Scientist: The target is an archaeal transcription factor CBF/NF-Y/archaeal histone domain-containing protein: MPEIILSSQAERILREKGAKRVSKKGAKMFALAIQDFGSGIADFVVFIAKQAKKKTILKKDVESVVAQIEKKKQRFGLN

The starting antibody Fv, numbered sequentially along each chain, is: VH: QVQLQESGPGLVKPSETLSLTCTVSGGSINKYFQLWTWIRQSPGKGLEWIGHIDRGGIAYYNPSLKSRLTISIDTSKTQFSLKLSSVTAADTAIYYCVRIDIFIGLDIWGQGTMVTVSS VL: DIQMTQSPSSLSASVGDRVTITCQASQDIDDFLNWYQQKPGKAPKLLIYDAYNLMTGVPSRFSGSGSGTDFTFTISSLQPEDIATYFCQHLVYSSLAFGGGTKVEIK

Structure prediction before any mutation:
């Protein structure tokens, strides 16, 4: 059971996108997927901050990494 | 700290299949934005990309090797592997397994394993 | 399909000298070019990613510049421990290739 992304919040996202029913296992799997994707972004955000010797992650740091995602995905042919 | 270690036979006979396994320790290989890669190096040809595979098993191969090449991943064993069939002396090289972080590059390398193709 | 032309293939310099290595890509690769150091008997080590970003722990005497097709790697003041072979590398659109390498020695 992941302690970071709650399955109830993952279910909420699915329902907002039009899901009528969400199983407990479905919500849990989606929560793990969100956490896994976010962890990948967080790794690079923290890496950049450490290289710059920063103590605080700023809005612009996260925005910079998020802006790179599409360009990096195209670089590797990811979908 | 993530570490990669190559394993497999150091001597392979011509026409046989070269088979290597990379064991990943200190972390998971089931991560978004990471690719698991084989690189080889020979004195005459330098560093050569063989191919890489994502956590979902989608592989990309060097066109020059593609017809003889299979890369596989087993996320439950934290391993990925290389099979290169019909080897010749031209396949003699040091083989590295390498992590690609898509934001950075080839950031973690195994120590390399020498594979000699000889009768 | 993208070829990397790295020059020179070797060089000798004195301790304290400025060393410059170049790579040219056969087509525009934006800033997606990395630089690696390989010491004898060792695996390559990533020094610089995306043309100019130093990896953690890499001395500030190392730097990179360029974009598009022309890239430069510089050691501002060569040290004895910098004896190695240096490689450029691109990774664009699921394609990956290395330059031929530059062997750096102390004379």
């Amino acid at each position: 059971m992941p302690e970071i992304i709650l399955s109830s919040q993952a279910e909420r996202i699915l329902r907002e996108k039009g899901a009528k029913r969400v199983s407990k296992k479905g919500a849990k799997m989606f929560a793990l997927a969100i956490q896994d994707f976010g962890s990948g972004i967080a790794d690079f955000v923290v890496f950049i901050a450490k290289q710059a010797k920063k103590k605080t992650i700023l809005k612009k740091d996260v925005e910079s990494v998020v802006a790179q995602i599409e360009k990096k995905k195209q670089r590797f042919g990811l979908n | 700290q993530v570490q990669l270690q190559e394993s497999g036979p150091g001597l392979v006979k011509p026409s046989e299949t070269l088979s290597l396994t990379c064991t990943v320790s200190g972390g998971s290989i089931n991560k978004y934005f990471q690719l698991w890669t084989w690189i080889r190096q020979s004195p005459g040809k330098g560093l050569e990309w063989i191919g890489h595979i994502d956590r979902g098993g989608i592989a990309y191969y060097n066109p020059s090797l593609k017809s003889r090449l299979t890369i596989s991943i087993d996320t439950s064993k934290t391993q990925f592997s290389l099979k290169l069939s019909s080897v010749t002396a031209a396949d003699t090289a040091i083989y590295y397994c390498v992590r690609i972080d898509i934001f950075i590059g080839l950031d973690i390398w195994g120590q390399g394993t020498m594979v000699t193709v000889s009768s | 399909d993208i070829q990397m032309t790295q020059s020179p293939s070797s060089l000798s310099a004195s301790v304290g000298d400025r060393v410059t290595i170049t790579c040219q890509a056969s087509q525009d690769i934006d800033d997606f070019l990395n630089w690696y150091q390989q010491k004898p008997g060792k695996a390559p080590k990533l020094l610089i990613y995306d043309a100019y970003n130093l990896m953690t722990g890499v001395p500030s005497r190392f730097s990179g510049s360029g974009s598009g097709t022309d890239f430069t790697f510089t050691i501002s003041s060569l040290q004895p421990e910098d004896i190695a072979t240096y490689f450029c590398q691109h990774l664009v659109y699921s394609s990956l290739a290395f330059g031929g390498g530059t062997k750096v020695e102390i004379k």

Colleague: The structures and binding effects are all computed, not measured, and may be mistaken.

Scientist: Heavy Asn30 grazes target Asp36, while heavy Phe33 rests against target Phe37, Gly40 and Ile41. Is predicted binding worse or better with heavy p.Asn30Asp and p.Phe33Arg?

Colleague: Worse, so the parent sequence stays. No reliable pose emerges to show new contacts. Arginine probably suits that nonpolar patch poorly, though either mutation could be responsible.

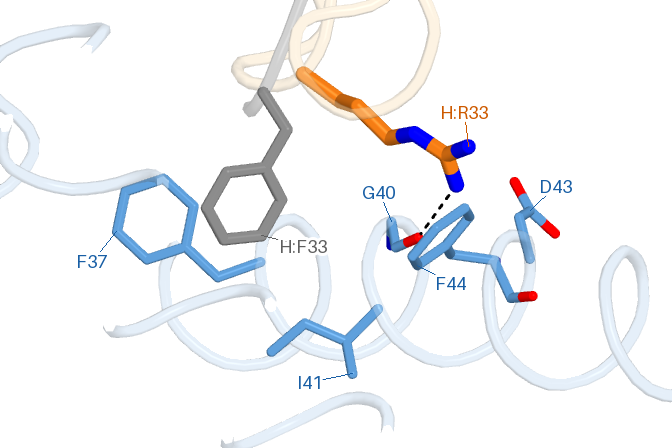
Heavy p.Phe33Arg near target Phe37, Gly40 and Ile41, with the old side chain gray, the new one orange and target residues blue. These views use one predicted model apiece and draw its polar contacts as dashes; the text goes by what most predictions agree on, which may be fewer bonds.

Scientist: Heavy Phe103, in CDR-H3, contacts target Phe44, Val65, Ile69 and Lys72. Light Tyr49, in the framework, lies against target Phe47 and hydrogen-bonds to Gln51. Would weaker binding be expected with heavy p.Phe103Tyr and light p.Tyr49His?

Colleague: Yes, weaker binding is predicted, and both are dropped. The pose is uncertain, but each puts a more polar ring against hydrophobic surface, which may be costly.

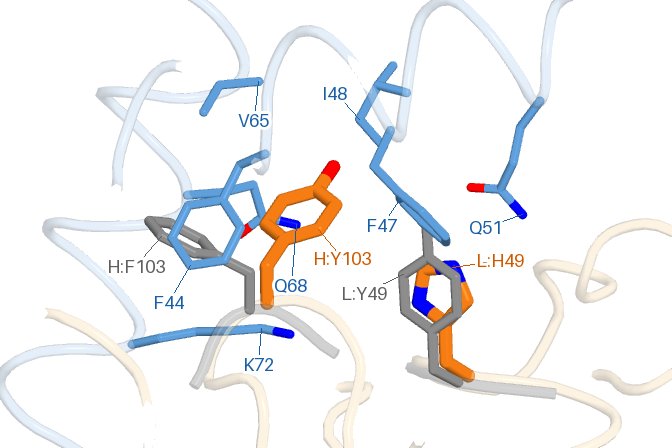
Heavy p.Phe103Tyr and light p.Tyr49His with target Phe44, Phe47, Gln51 and Val65.

Scientist: Light Leu54 and Tyr93 make backbone hydrogen bonds to target Gln51 and Arg75, respectively. Any binding benefit from light p.Leu54Val and p.Tyr93Val?

Colleague: No predicted benefit, no harm, so the parent sequence stands. Light Val54 only brushes target Gln51, while light Val93 keeps its backbone bond and touches target Phe76. Small gains and losses may cancel.

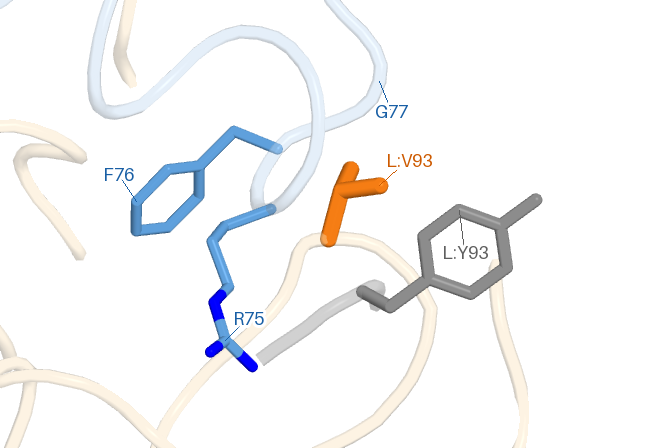
Light p.Tyr93Val beside target Arg75, Phe76 and Gly77, with the old binder overlaid on the new pose.

Scientist: Heavy Leu35 leans on target Phe76. If heavy p.Leu35Glu were made, would binding suffer?

Colleague: No, it is predicted to hold steady, though the mutation isn't kept. Glutamate scarcely reaches target Phe76, suggesting that this leucine contact contributes little.

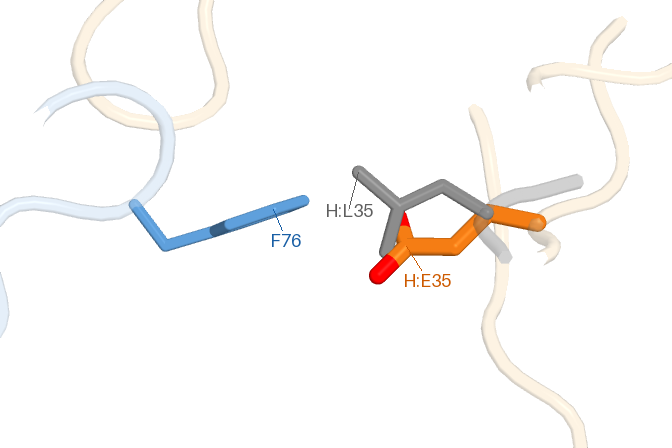
Heavy p.Leu35Glu beside target Phe76.

Scientist: Light Met55 sits against target Phe47, and light Ser94 skims target Arg75 and Phe76. Describe the change in predicted affinity from light p.Met55Gln and p.Ser94Leu.

Colleague: Predicted affinity falls, and neither is kept. Light Leu94 gains packing against target Phe76, but light Gln55 only grazes target Phe47 and Gln51. Losing methionine's nonpolar contact may outweigh the gain.

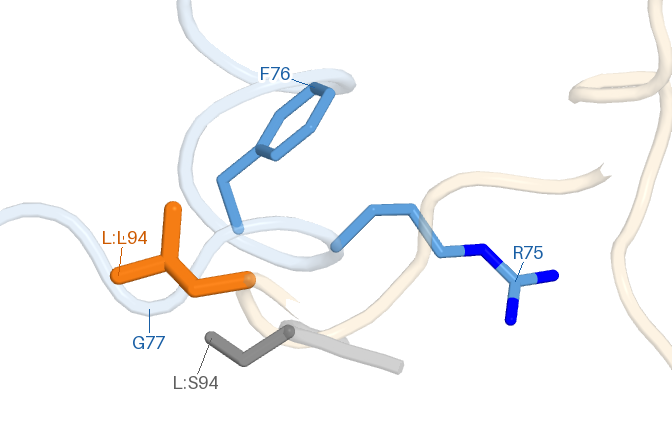
Light p.Ser94Leu with target Arg75, Phe76 and Gly77.

Scientist: Light Asp50, in CDR-L2, forms salt bridges with target Lys72 and Arg75. Is modelled binding worse or better with light p.Asp50Glu?

Colleague: Worse, so aspartate stays. Glutamate keeps the bridge to target Lys72 but loses Arg75. The charge is unchanged, so the extra methylene probably misplaces the carboxylate.

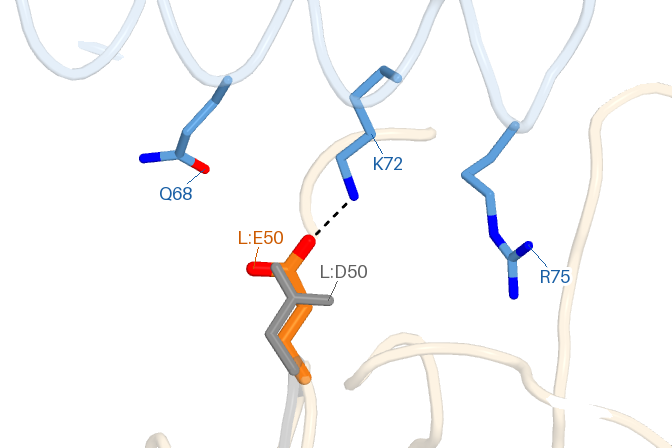
Light p.Asp50Glu with target Gln68, Lys72 and Arg75.

Scientist: Heavy Phe103 occupies the patch around target Phe44 and Ile69, and heavy Ile104 touches target Phe44 and Phe47. Would one expect heavy p.Phe103Trp with p.Ile104Leu to bind less well than the parent sequence?

Colleague: No, comparable binding is expected, and the pair isn't adopted. Tryptophan adds contact with target Gln68, while leucine loses target Phe44. One may offset the other.

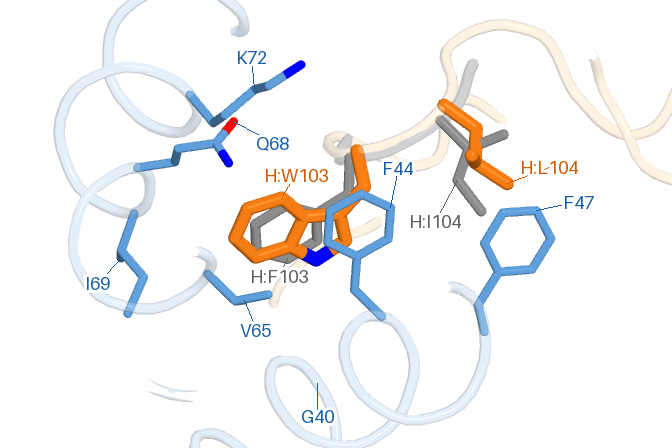
Heavy p.Phe103Trp and p.Ile104Leu with target Phe44, Phe47, Gln68 and Ile69.

Scientist: Light Phe32 lies along target Lys71, Lys72 and Arg75, and light Tyr49 meets target Phe47 and Gln51. Any benefit from light p.Phe32Glu and p.Tyr49Leu?

Colleague: None. The pair is a large predicted liability and is discarded. There is no dependable pose to explain it. Despite the positive charge nearby, glutamate may not compensate for losing two aromatic surfaces and a hydrogen bond.

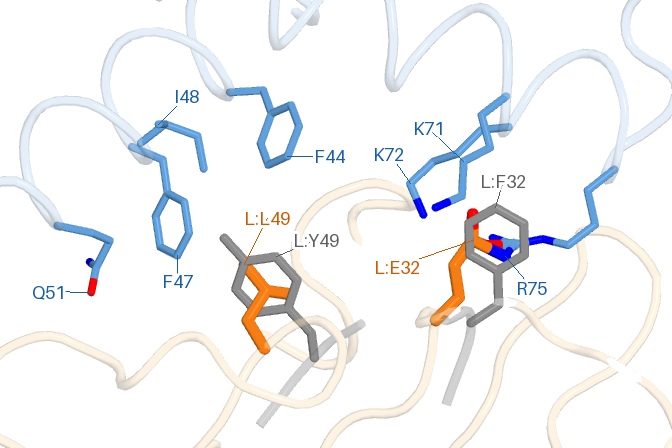
Light p.Phe32Glu and p.Tyr49Leu with target Phe47, Gln51, Lys71, Lys72 and Arg75.

Scientist: Heavy Tyr32, in CDR-H1, touches target Phe37. If heavy p.Tyr32Trp were made, would binding suffer?

Colleague: No, predicted binding actually improves, and this becomes the parent sequence. The larger ring covers target Asp36 as well as Phe37, which plausibly helps. Contacts elsewhere rearrange too: light Asp31 replaces light Asp50 as the partner of target Lys72, and heavy Lys31 loses its bridge to target Asp43.

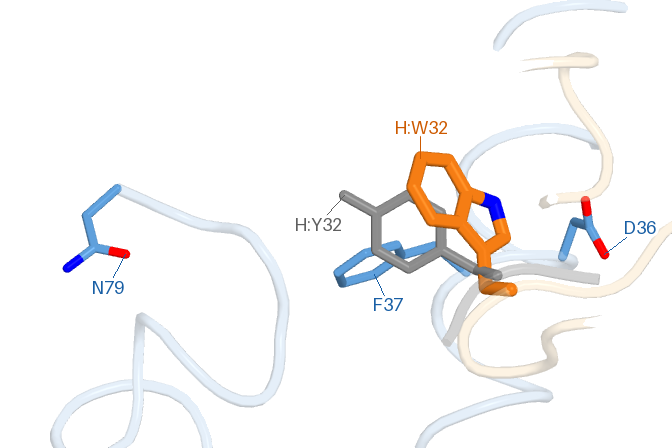
Heavy p.Tyr32Trp with target Asp36, Phe37 and Asn79.

Scientist: Light Tyr93 now makes backbone bonds with target Gln74 and Arg75 and rests on Phe76 and Gly77. Heavy Ile104 still spans target Phe44 and Phe47. How does predicted affinity change with heavy p.Ile104Val and light p.Tyr93Phe?

Colleague: It falls, so neither carries forward. The shorter valine loses target Phe44, and phenylalanine retains only the backbone bond to target Arg75. Reduced contact at either site could explain it.

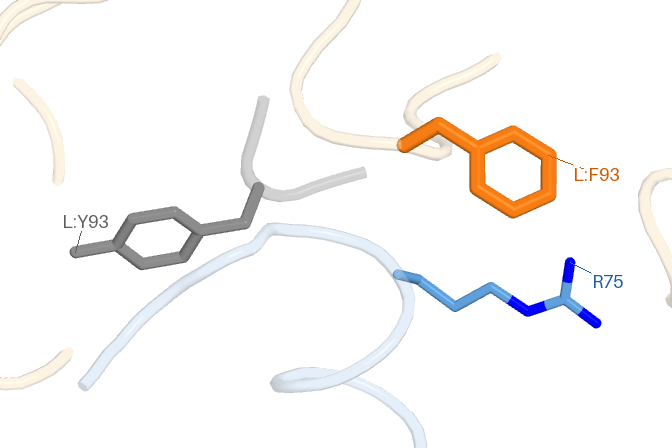
Light p.Tyr93Phe beside target Arg75, with the old binder overlaid on the new pose.

Scientist: Heavy Phe33 currently contacts target Phe37, Gly40, Ile41 and Phe76. Is predicted binding worse or better with heavy p.Phe33Leu?

Colleague: Far worse, so phenylalanine stays. Leucine keeps target Gly40 and Ile41 but loses both aromatic partners. This lone mutation suggests that hydrophobicity is insufficient here without the ring's reach and flat shape.

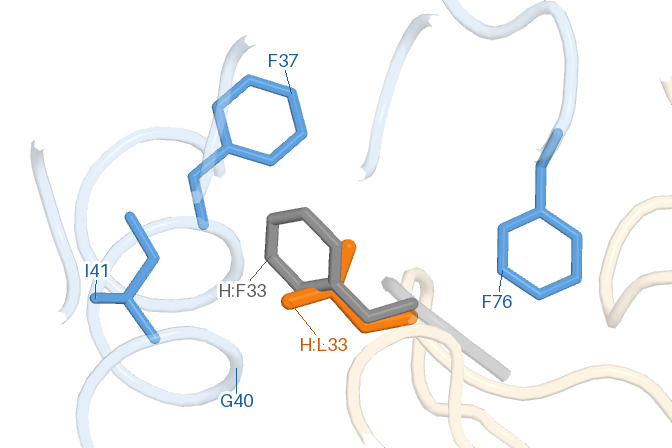
Heavy p.Phe33Leu with target Phe37, Gly40, Ile41 and Phe76.

Scientist: Heavy Ile102 touches target Arg75 and Phe76, with a backbone bond to Arg75. Heavy Phe103 meets target Phe44, Val65, Ile69 and Phe76. Would weaker binding be expected with heavy p.Ile102Gln and p.Phe103Trp?

Colleague: No, better binding is predicted, and both enter the parent sequence. Glutamine adds a hydrogen bond to the backbone of target Arg75. Tryptophan reaches target Ile41 and makes a backbone bond to Lys72, and light Asp50 regains its bridge to that lysine. Fuller packing and extra polar bonds probably help, but the trial doesn't separate the mutations.

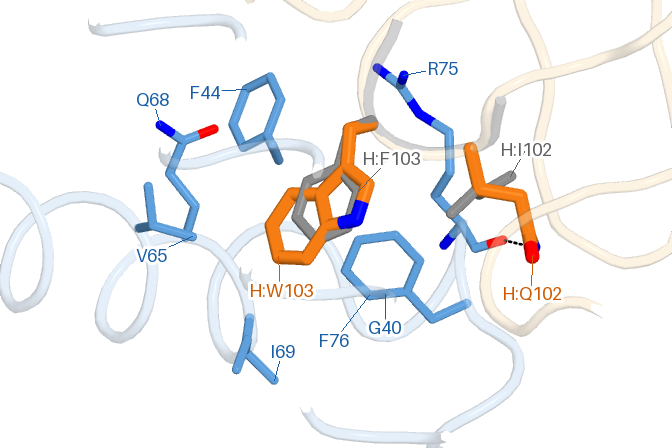
Heavy p.Ile102Gln and p.Phe103Trp with target Phe44, Val65, Ile69, Arg75 and Phe76.

Scientist: So light Asp50 again bridges target Lys72 and Arg75, while heavy Ile104 contacts target Phe44 and Phe47. Any benefit from heavy p.Ile104Val with light p.Asp50Arg?

Colleague: None. They're a severe predicted liability and are left behind. The pose moves, and valine again loses target Phe44. Arginine hydrogen-bonds to target Gln68, but forfeits both salt bridges and sits near target Lys71. Charge repulsion probably compounds the lost packing.

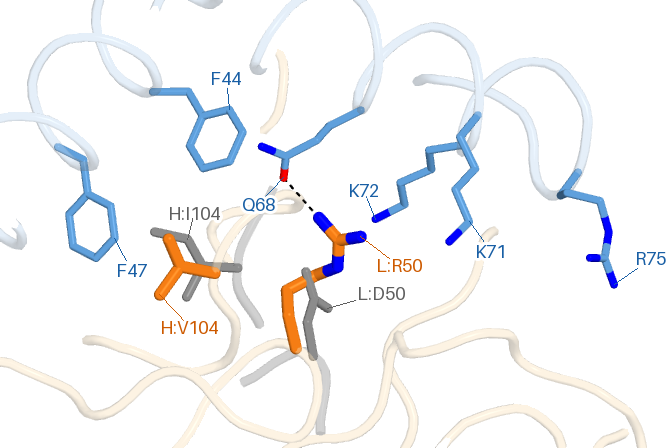
Heavy p.Ile104Val and light p.Asp50Arg with target Phe44, Phe47, Gln68, Lys71, Lys72 and Arg75.

Scientist: Heavy Arg55 forms a salt bridge with target Asp36, and light Leu91 lies against target Arg75. If heavy p.Arg55Gln and light p.Leu91Tyr were made, would binding suffer?

Colleague: Yes, predicted binding suffers, so the parent sequence stands. Glutamine finds no stable partner, while tyrosine still contacts target Arg75. The missing salt bridge is a plausible cause, although heavy Gln102 also loses a backbone bond to target Arg75.

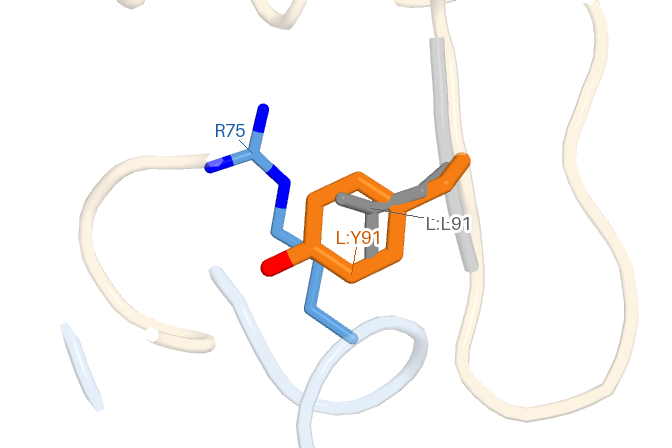
Light p.Leu91Tyr beside target Arg75.

Scientist: Light Phe32 touches target Lys71, Lys72 and Arg75. Light Tyr93 bonds to the backbone of target Gln74 and contacts Arg75, Phe76 and Gly77. Describe the change in predicted affinity from light p.Phe32Leu and p.Tyr93Asn.

Colleague: Predicted affinity rises, and both join the parent sequence. Leucine releases target Lys71, which gains a salt bridge with light Asp31. Asparagine keeps tyrosine's contacts except target Arg75. The smaller side chains may allow better charge pairing, though neither can be credited alone.

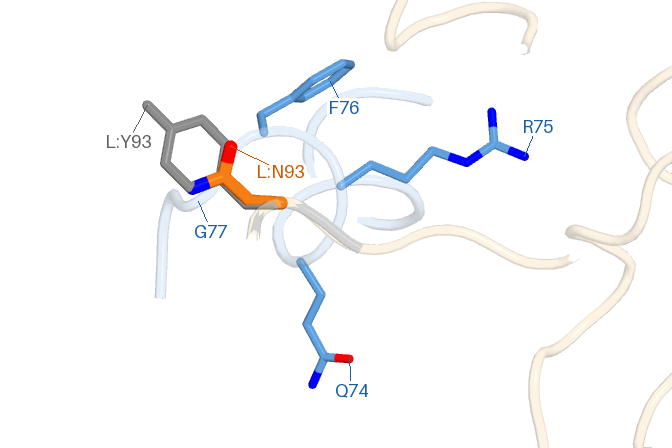
Light p.Tyr93Asn with target Gln74, Arg75, Phe76 and Gly77.

Scientist: Heavy Trp103 contacts target Ile41, Phe44, Val65, Ile69 and Phe76, with backbone bonds to Lys72 and Arg75. Light Leu32 touches those last two. Is predicted binding worse or better with heavy p.Trp103Tyr and light p.Leu32Phe?

Colleague: Far worse, and neither is retained. Phenylalanine recovers target Lys71, but tyrosine's packing shrinks to target Phe44 and Ile69. The binder repositions, and heavy Gln102 loses its bonds to target Arg75. The smaller, hydroxyl-bearing ring probably fills this hydrophobic patch poorly.

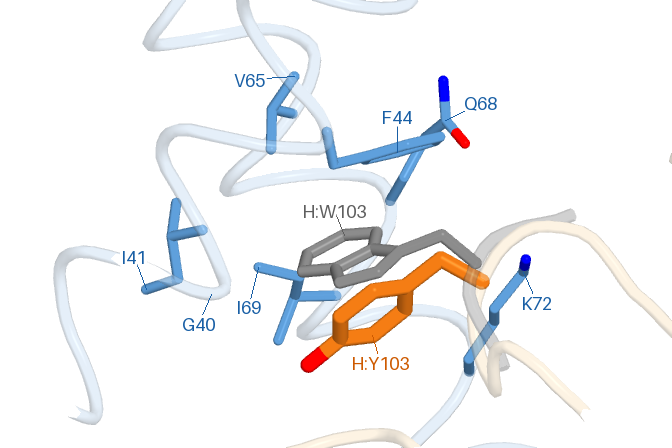
Heavy p.Trp103Tyr with target Ile41, Phe44, Val65 and Ile69.

Scientist: Heavy Trp103 covers that same patch, and light Asp31 pairs with target Lys71. Would weaker binding be expected with heavy p.Trp103Ser and light p.Asp31His?

Colleague: Yes, much weaker binding is predicted, so both are dropped. Serine retains only target Phe44 and the backbone bond to Lys72, and the pose changes. Histidine makes no lasting contact, but light Asp30 takes over the bridge to target Lys71, making lost tryptophan packing the likelier cause.

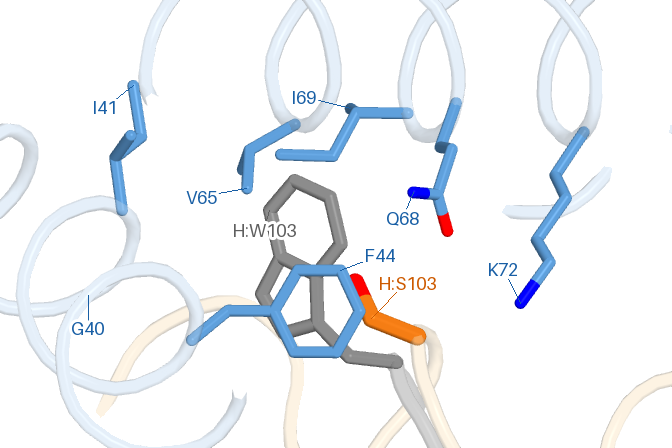
Heavy p.Trp103Ser with target Ile41, Phe44, Val65, Ile69 and Lys72.

Scientist: Light Leu91, in CDR-L3, rests against target Arg75. Any binding benefit from light p.Leu91Gly?

Colleague: None. It's a major predicted liability, so leucine stays. Glycine makes a backbone bond with target Phe76, which gains contact with heavy His52 but loses heavy Phe33 and Gln102. Leucine's bulk may hold this stretch of the target in place for the heavy chain.

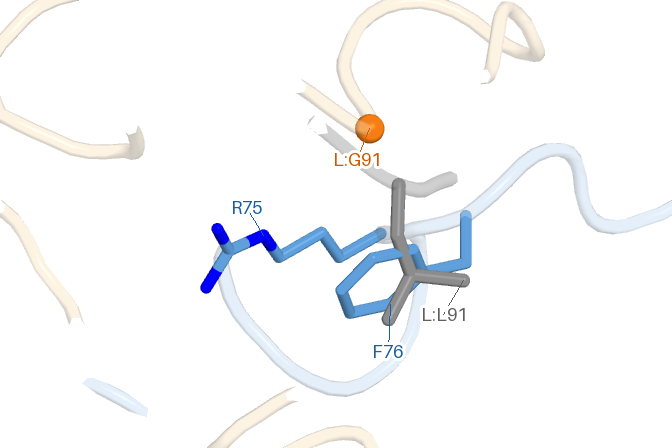
Light p.Leu91Gly with target Arg75 and Phe76.

Scientist: Which design comes out best overall?

Colleague: The one carrying heavy p.Tyr32Trp, p.Ile102Gln and p.Phe103Trp with light p.Phe32Leu and p.Tyr93Asn. It is predicted to bind far better than the start, with a confidently modelled interface.

Its sequence is: VH: QVQLQESGPGLVKPSETLSLTCTVSGGSINKWFQLWTWIRQSPGKGLEWIGHIDRGGIAYYNPSLKSRLTISIDTSKTQFSLKLSSVTAADTAIYYCVRIDQWIGLDIWGQGTMVTVSS VL: DIQMTQSPSSLSASVGDRVTITCQASQDIDDLLNWYQQKPGKAPKLLIYDAYNLMTGVPSRFSGSGSGTDFTFTISSLQPEDIATYFCQHLVNSSLAFGGGTKVEIK

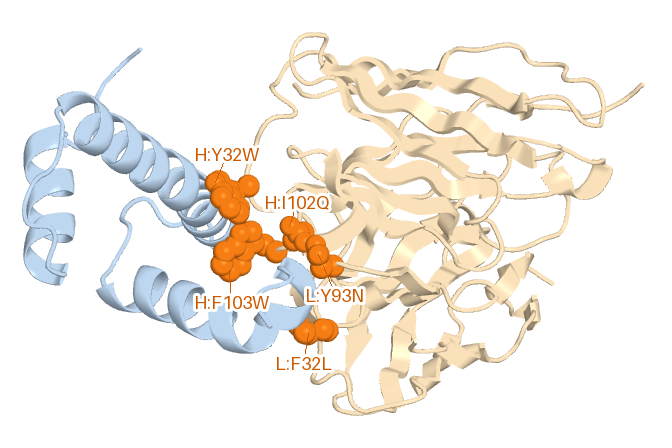
The whole final complex, with the target pale blue, the binder pale orange and side chains that differ from the start as orange spheres.

Scientist: What does this target want from a binder?

Colleague: The predictions favor large aromatics on its hydrophobic helical surface: heavy Trp32 and Phe33 around target Phe37, and heavy Trp103 among target Ile41, Phe44, Val65, Ile69 and Phe76. Heavy Ile104 with light Tyr49 and Met55 covers target Phe47, although evidence for those three, and for heavy Trp103, comes from paired mutations.

They also favor well-placed complementary charges: light Asp50 facing target Lys72 and Arg75, and probably light Asp31 facing target Lys71 and heavy Arg55 facing target Asp36. Around target Gln74 to Phe76, the preferred combination is hydrogen bonding from heavy Gln102 and the backbone of light Asn93, with leucines at light 32 and 91.

They argue against replacing the ring at heavy 33, shrinking heavy 103 or 104, removing the side chain at light 91, and lengthening light Asp50 or reversing its charge.